# Designing a nanobody against an ArnR1-like winged helix-turn-helix protein

The target, an ArnR1-like winged helix-turn-helix domain-containing protein from a Thermoprotei archaeon: MRMREKHRDVHVAYEILEAIRKRQIATVRQVIKDTGLSSRTVVDYVRWLEEKGWIISQLVGRSKLMMLTDEGEAILEKLAEIITQFRGR

The starting nanobody, numbered sequentially along its chain: QVKLQESGGGLVQPGGSLRLSCASSVPKERVVAMGWYRQAPGKQRELVAGIFRLGRIKYADSVKGRFTISRDDAKNTVFLQMNSLTTEDTAVYYCNARTVEDDERIDYWGQGTQVTVSS

Computed backbone of the complex, before any changes:
């Protein structure tokens, strides 16, 4: 049985991408702390976001470092516009 | 003791160029980013250019196309080539090295070098 690959919450993706962007370079644990999301949620979304090409990562010591790609920066800007309309209106 | 040391600042006319250097004694295996920040009088310190461990380089919008950051890994040194300078570039320029230790960000700062662009 295939996992539910298509169910992704736009708001969760936005929060994770924004947390990475604000730090410029971030660890998974920093993103967990910043977002308040469970570690399981963050790890699952990070894997997916990297598959989409929106983030890149590297293990350094015990820390998984992450940065947005150029495409990730662009999609985050579009997500921010959409989310602002939902909140502001 | 001394972790970062800047050099290369000075007085230059508009349209001129300067090259800043920063020698680092922070162990490079711990460094996740190196770069340049600047602070003009009465303003907040802002990122100018950064080289990040994952291979990305970032520039402030105001300096794109005019400034180039580079790194000599063998000498643990980062450089900032500043071309087409304007009076708006006048500031103290600080070298920064960022580490992450136990998921905590730690920044090391140089003492700063003055860049003055004036006729």
């Amino acid at each position: 049985m295939r996992m539910r690959e298509k169910h992704r919450d736009v708001h969760v993706a936005y929060e994770i991408l924004e947390a990475i962007r604000k730090r410029q370079i971030a660890t998974v644990r920093q993103v967990i702390k910043d977002t308040g999301l469970s570690s399981r949620t963050v790890v699952d979304y990070v894997r997916w976001l990297e598959e989409k090409g929106w983030i890149i990562s590297q293990l350094v010591g015990r820390s998984k470092l992450m940065m947005l790609t150029d495409e990730g920066e662009a999609i985050l800007e579009k997500l921010a516009e959409i989310i602002t309309q939902f909140r502001g209106r | 003791q001394v972790k970062l040391q800047e050099s290369g600042g000075g007085l230059v006319q508009p349209g001129g160029s300067l090259r800043l250097s920063c020698a680092s004694s922070v162990p490079k295996e711990r460094v996740v980013a190196m770069g340049w920040y600047r602070q003009a009088p009465g303003k907040q310190r802002e990122l100018v250019a950064g080289i990040f461990r994952l291979g990305r380089i970032k520039y402030a919008d105001s300096v794109k196309g005019r400034f180039t950051i580079s790194r000599d890994d063998a000498k643990n040194t980062v450089f900032l080539q500043m071309n087409s300078l304007t009076t708006e570039d006048t500031a103290v320029y600080y070298c920064n090295a960022r580490t992450v230790e136990d998921d905590e960000r730690i920044d090391y700062w140089g003492q700063g070098t003055q860049v003055t662009v004036s006729s």

All structures and binding effects here are predicted by computer, not measured in a laboratory.

## L54R

Is it true that L54R would leave binding unaffected? No, predicted binding drops sharply from the starting design, the current lead. Binder L54, in CDR2, lies against target I25, I56, S57, Q58, L65, M66 and M67. The mutant cannot be placed reliably, probably because this largely hydrophobic patch suits a charge poorly.

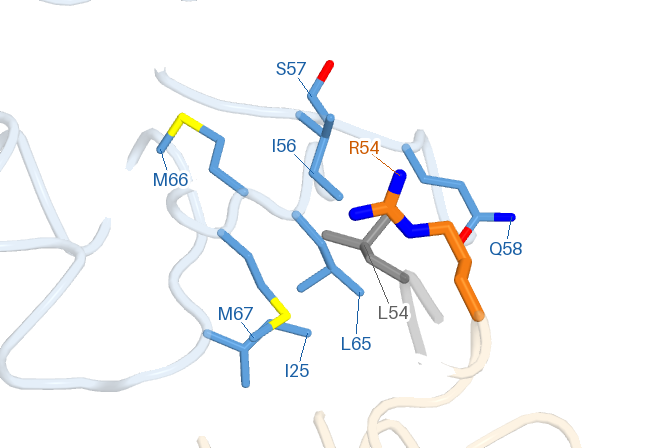
L54R overlaid on the earlier pose near target I25, I56 and L65–M67, with the old side chain gray, the new one orange and target residues blue. In every panel, a dashed line is a polar contact in that particular model; only those that persist from model to model count as bonds in the text.

## R53L + D103G

How would you characterise the impact of R53L + D103G on the bound state? The modelled complex is greatly destabilised, with no dependable pose. Binder R53, in CDR2, touches target V60. Binder D103, in CDR3, forms a salt bridge with target R29 and hydrogen bonds to T27, S63 and, through its backbone, Q30. Glycine's lack of a side chain may explain the loss, though neither replacement is isolated.

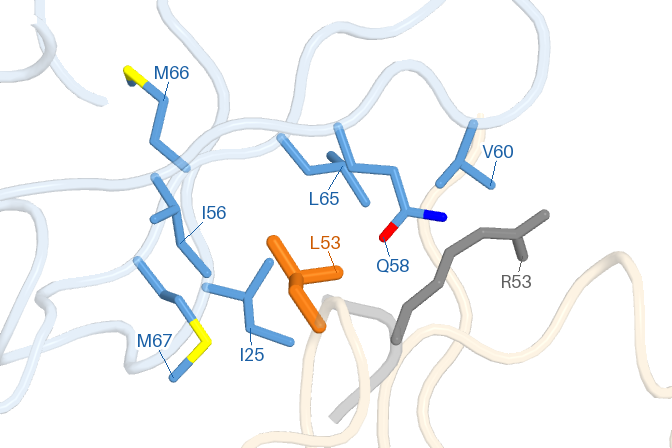
R53L with target I25, V60 and L65–M67.

## F52L + D103P

Does F52L + D103P compromise binding relative to the current lead? Yes, severely, in the prediction, and the mutant's position is uncertain. Leucine shrinks the CDR2 side chain that rests against target Q24, I25 and M67. Proline removes both the charge and the backbone NH of binder D103. Either could be responsible.

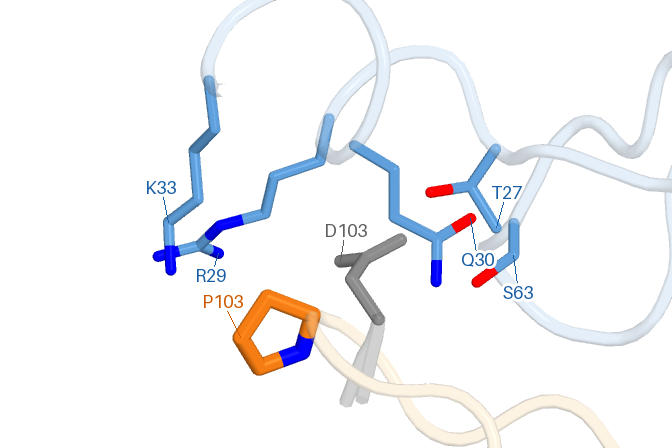
D103P with target T27, R29, Q30, K33 and S63.

## L54N

What's the likely effect of L54N? A large predicted loss in binding, with no trustworthy pose. Asparagine is close to leucine in size and uncharged, which suggests that the patch around target I56, L65 and M67 needs substantial nonpolar surface.

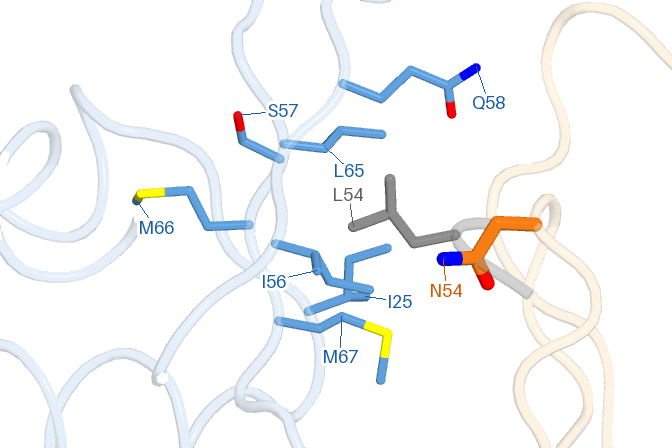
L54N overlaid on the earlier pose, with target I25, I56–Q58 and L65–M67.

## R98L

Would swapping the current lead for the R98L mutant improve our hit? No, it is a major predicted setback. Binder R98, in CDR3, hydrogen bonds to target Q24 and the backbone of R23. Leucine's side chain can make neither bond, plausibly why no convincing pose emerges.

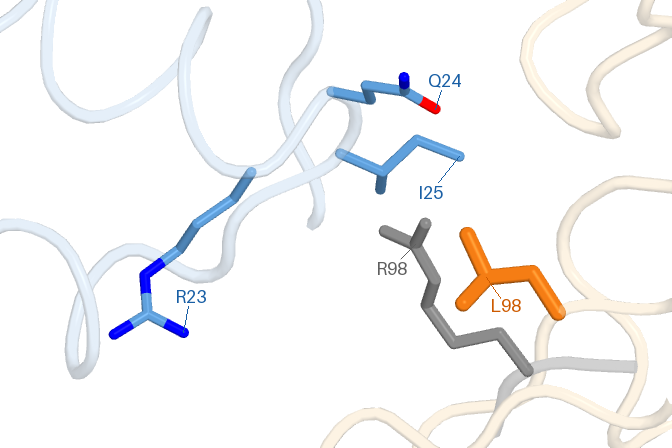
R98L with target R23, Q24 and I25.

## L54Y + R56D

Is it true that L54Y + R56D would leave binding unaffected? No, computed binding falls steeply and the pose is unresolved. Binder R56, in CDR2, touches target I56, M67 and T69, hydrogen bonds to the L68 backbone and forms a salt bridge with D70. Aspartate could turn that attraction into repulsion. Tyrosine adds bulk at binder position 54, but its own effect cannot be separated here.

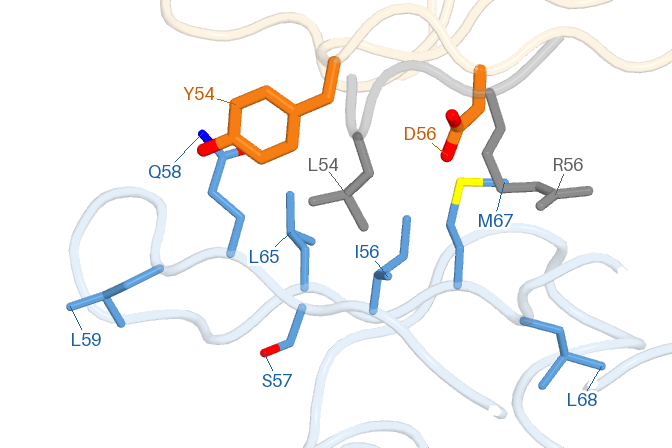
L54Y + R56D overlaid on the earlier pose, with target I56–L59, M67 and L68.

## F52R + R56Y + D103P

How would you characterise the impact of F52R + R56Y + D103P? The bound state is predicted to be much less stable, and no pose is credible. The mutant puts a charge in place of the ring beside target I25 and M67, and removes the partners of target D70 and R29. Any of these could contribute.

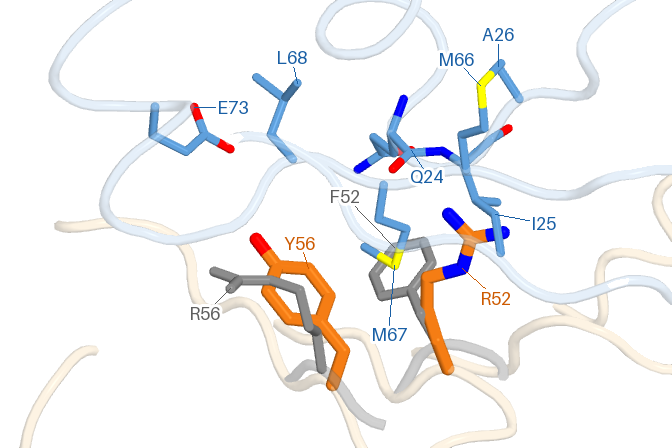
F52R + R56Y overlaid on the earlier pose, with target Q24–A26, M66–L68 and E73.

## R53L + R56I + D103G

Does R53L + R56I + D103G compromise binding? Yes, heavily, according to the prediction, which finds no reliable placement. Adding isoleucine at binder position 56 does not rescue the earlier pair. It could suit target I56 and M67, but cannot pair with D70, and target R29 still lacks its aspartate.

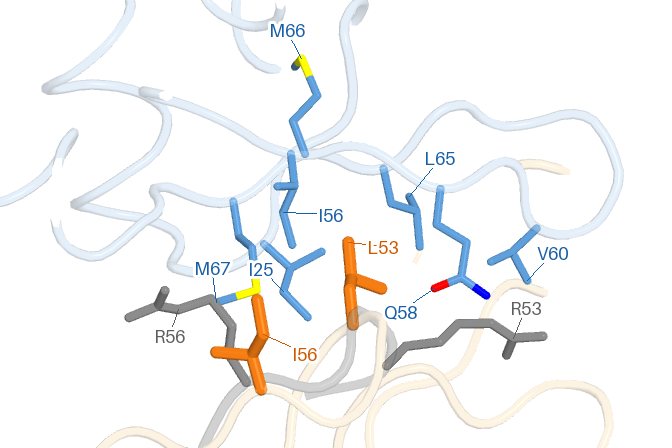
R53L + R56I with target I25, I56, V60 and L65–M67.

## F52I

What's the likely effect of F52I? A large loss in predicted binding, with the pose left in doubt. Isoleucine is hydrophobic too, so target Q24, I25 and M67 seem to need the size or flat face of the phenylalanine ring.

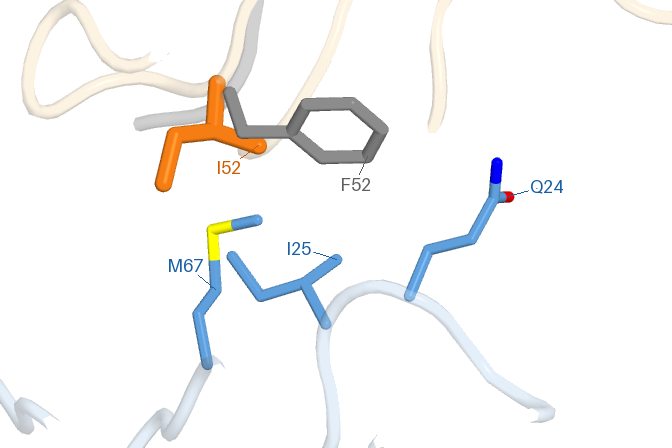
F52I overlaid on the earlier pose, with target Q24, I25 and M67.

## F52I + D103S + R105N

Would swapping the current lead for F52I + D103S + R105N improve our hit? No, the predicted setback is large, and the mutant has no dependable pose. Serine gives up the salt bridge to target R29, while binder R105, in CDR3, only grazes target Q30. Since F52I is very damaging alone, this says little about the other replacements.

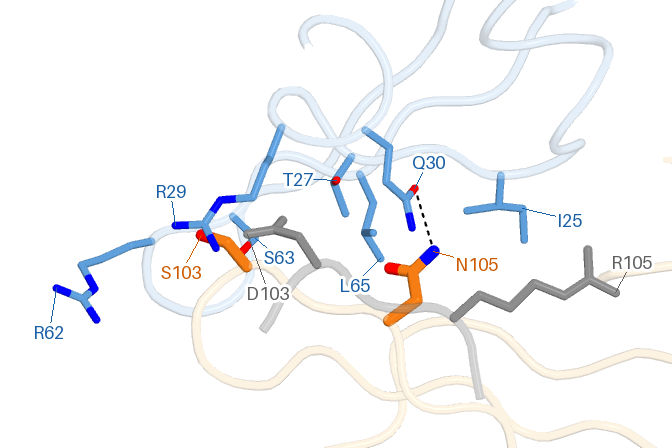
D103S + R105N with target T27, R29, Q30 and S63.

## R56K + D102G + D103F

Is it true that R56K + D102G + D103F would leave binding unaffected? No, modelled binding drops greatly and the placement is unclear. Lysine keeps the charge at binder position 56, and binder D102, in CDR3, has no lasting target contact to lose. Suspicion falls on phenylalanine, a nonpolar ring facing target T27, R29 and S63, though it is not tested alone.

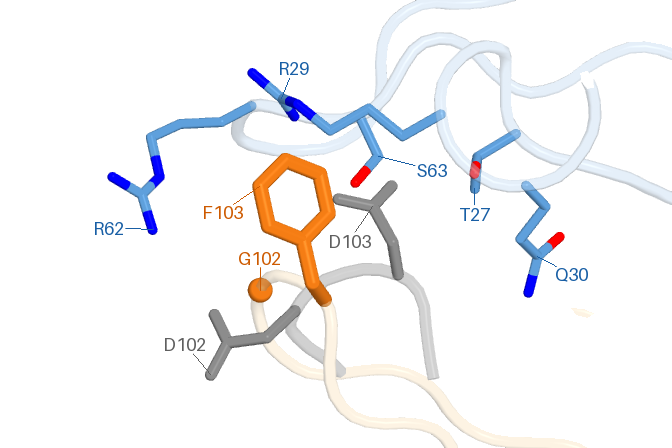
D102G + D103F overlaid on the earlier pose, with target T27, R29, Q30 and S63.

## R98H

How would you characterise the impact of R98H? The computed bound state is strongly destabilised and lacks a clear pose. Histidine can donate hydrogen bonds, but is shorter than arginine and mostly neutral. Engaging the backbone of target R23 may take a long, positively charged side chain.

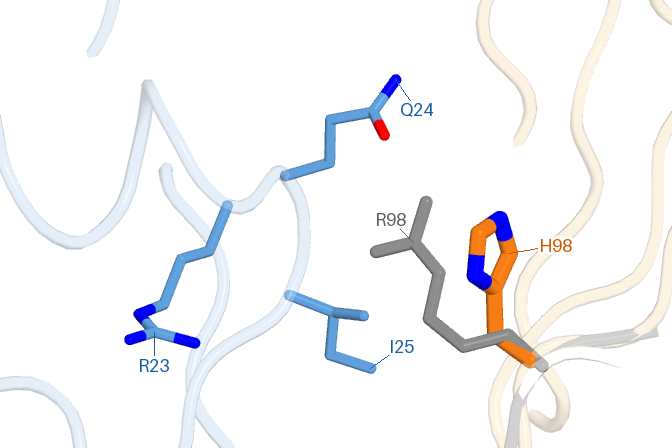
R98H overlaid on the earlier pose, with target R23, Q24 and I25.

## R53L + V100H + D102G

Does R53L + V100H + D102G compromise binding? No, it is a predicted improvement and becomes the current lead. Binder L53 leaves target V60 for I25, L65 and M66, a natural hydrophobic match. In CDR3, binder V100 only skims target T27 and Q30, whereas H100 rests against L65. Binder G102 brushes target T27 and S63.

Nearby, binder F52 and L54 lose target I25, and L54 also loses S57 but gains a backbone hydrogen bond with Q58. Binder V32 picks up target V60, and binder K58 picks up M67. No replacement can take sole credit, but R53L and D102G are evidently tolerable in this mutant, which keeps D103.

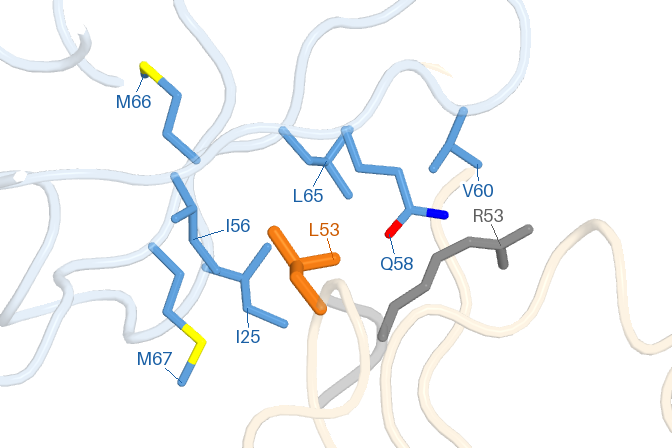
R53L with target I25, I56, V60 and L65–M67.

## R56L + G102P + D103L

What's the likely effect of R56L + G102P + D103L? A predicted loss in binding, so the current lead stays. Binder L56 touches target I56 and M67 but gives up T69 and the D70 salt bridge. Neither P102 nor L103 holds a target contact, so the links to target T27, R29 and Q30 disappear. Binder R98 also loses its bond to target R23. These polar losses appear to outweigh a new hydrogen bond from binder H100 to target S63.

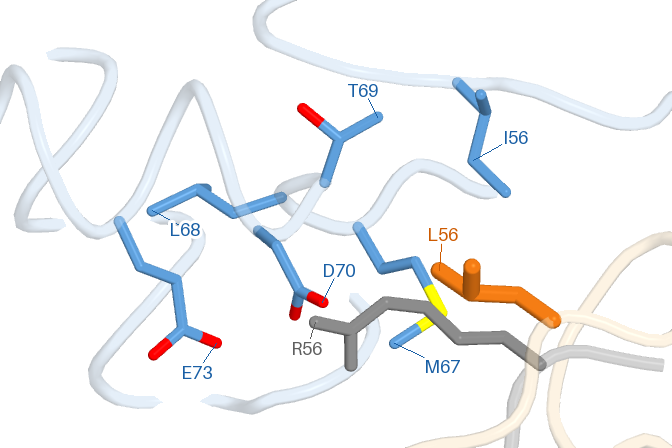
R56L with target I56, M67–D70 and E73.

## R98K + R105V

Would swapping the current lead for R98K + R105V improve our hit? Yes, binding is predicted to improve, and both replacements carry forward. Binder K98, still long and positive, keeps the hydrogen bond to the target R23 backbone and lies along Q24 and I25, though arginine's bond to the I25 backbone goes. Binder R105 has only a glancing contact with target R23 in the previous lead, whereas V105 nestles against I25 and L65 and hydrogen bonds to Q30 through its backbone.

Binder H100 gains target V60 and a bond to S63, and binder F52 trades target Q24 for I25. Binder V32 and L54 lose target V60 and I56, respectively. Fuller coverage of the hydrophobic patch may explain the gain, but it belongs to the pair.

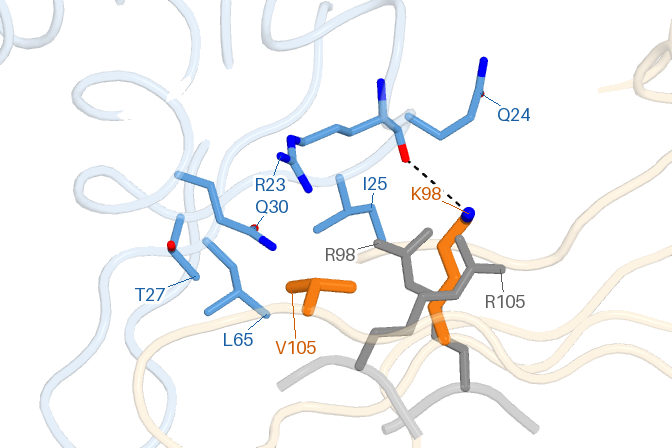
R98K + R105V with target R23–I25, Q30 and L65.

## L53R + G102S

Is it true that L53R + G102S would leave binding unaffected? Yes, predicted binding is essentially unchanged, and the current lead is kept. Binder R53 turns from target I25 and L65–M67 to Q58 and V60, while S102 just grazes R29. Binder H100 and V105 lose target L65, but binder V32 and L54 take up I25, and F52 regains Q24. Neighbours seem able to compensate for the departing leucine.

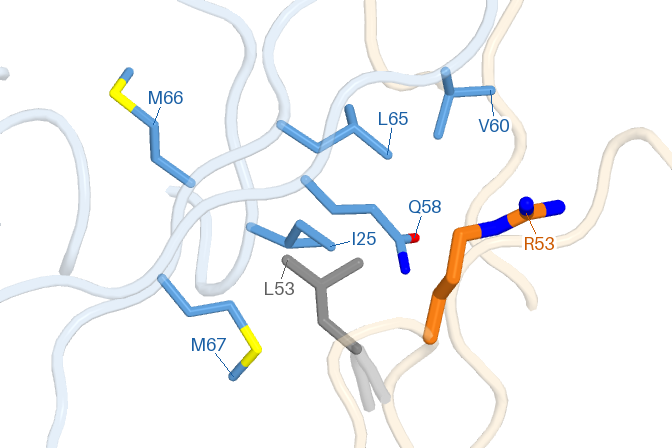
L53R with target I25, Q58, V60 and L65–M67.

## A33D + K98R

How would you characterise the impact of A33D + K98R? The predicted complex is greatly destabilised and has no reliable pose. Binder A33, in CDR1, sits at the fringe of target I25, where a charge may be hard to accommodate. Arginine at binder position 98 works in earlier leads, making A33D the likelier cause, although the two are not separated.

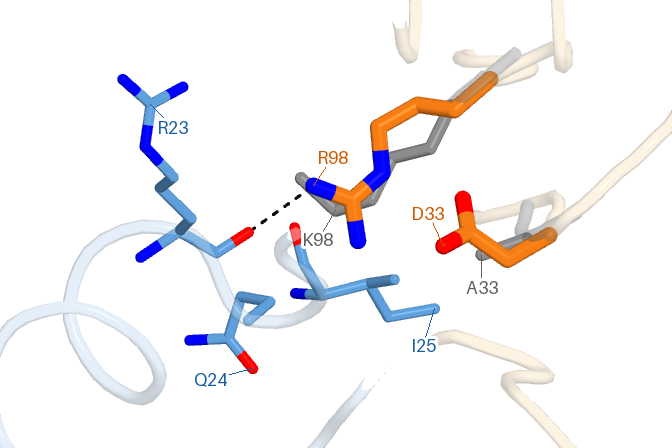
A33D + K98R with target R23, Q24 and I25.

## L54Y

Does L54Y compromise binding relative to the current lead? No, it improves predicted binding and is carried forward. By now binder L54 touches only target Q58. Tyrosine extends across target I56, S57 and Q58 and hydrogen bonds to the S57 backbone, while binder F52 regains target Q24. The ring appears to supply nonpolar surface while leaving room for a polar bond. The earlier loss with L54Y + R56D may therefore reflect the aspartate or the different surrounding residues.

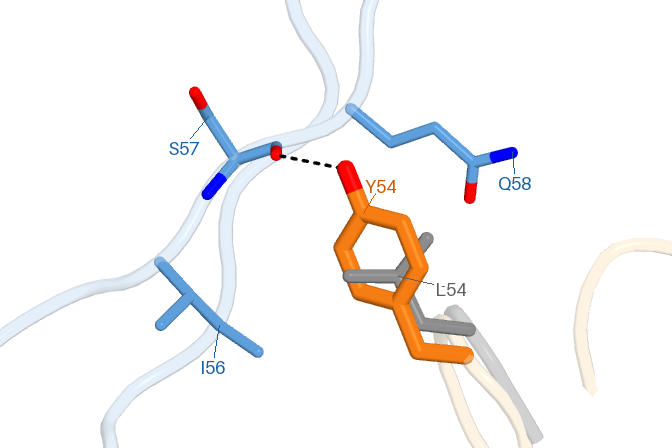
L54Y with target I56, S57 and Q58.

## What this target wants from a binder

The best design carries R53L + L54Y + R98K + V100H + D102G + R105V. It is predicted to bind far better than the start, with a confidently modelled interface.

Its sequence: QVKLQESGGGLVQPGGSLRLSCASSVPKERVVAMGWYRQAPGKQRELVAGIFLYGRIKYADSVKGRFTISRDDAKNTVFLQMNSLTTEDTAVYYCNAKTHEGDEVIDYWGQGTQVTVSS

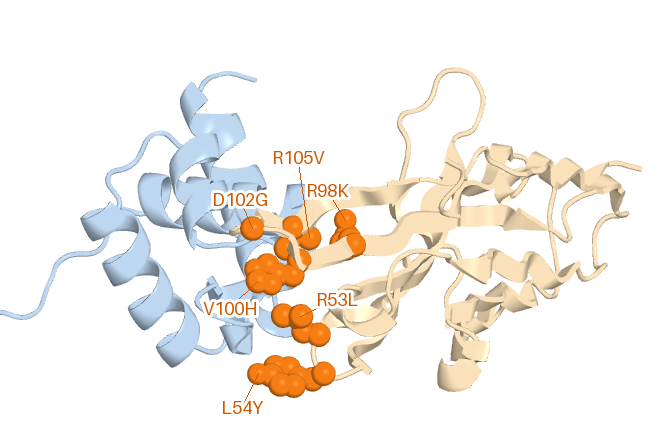
The final complex, with the target pale blue, the binder pale orange and side chains that differ from the start as orange spheres.

The predictions favor covering target I25, L65, M66 and M67 with nonpolar side chains, supplied by binder V32, F52, L53 and V105. Position 52 appears to need its aromatic ring, while 53 also tolerates arginine alongside G102S. At binder position 54, tyrosine suits target I56–Q58 once the other replacements are present.

Around that patch, they favor polar partners: a long, positive residue at binder position 98 for the target R23 backbone, H100 for target S63, and D103 for target T27, R29 and S63. Binder K58 and E104 form salt bridges with target E73 and K33, though neither is varied. Binder R56 ends up against target I56 and M67. Every mutant replacing R56 or D103 fares worse, but always with other replacements present.

The predictions argue against isoleucine at binder position 52, arginine or asparagine at 54, leucine or histidine at 98 and, less certainly, aspartate at 33.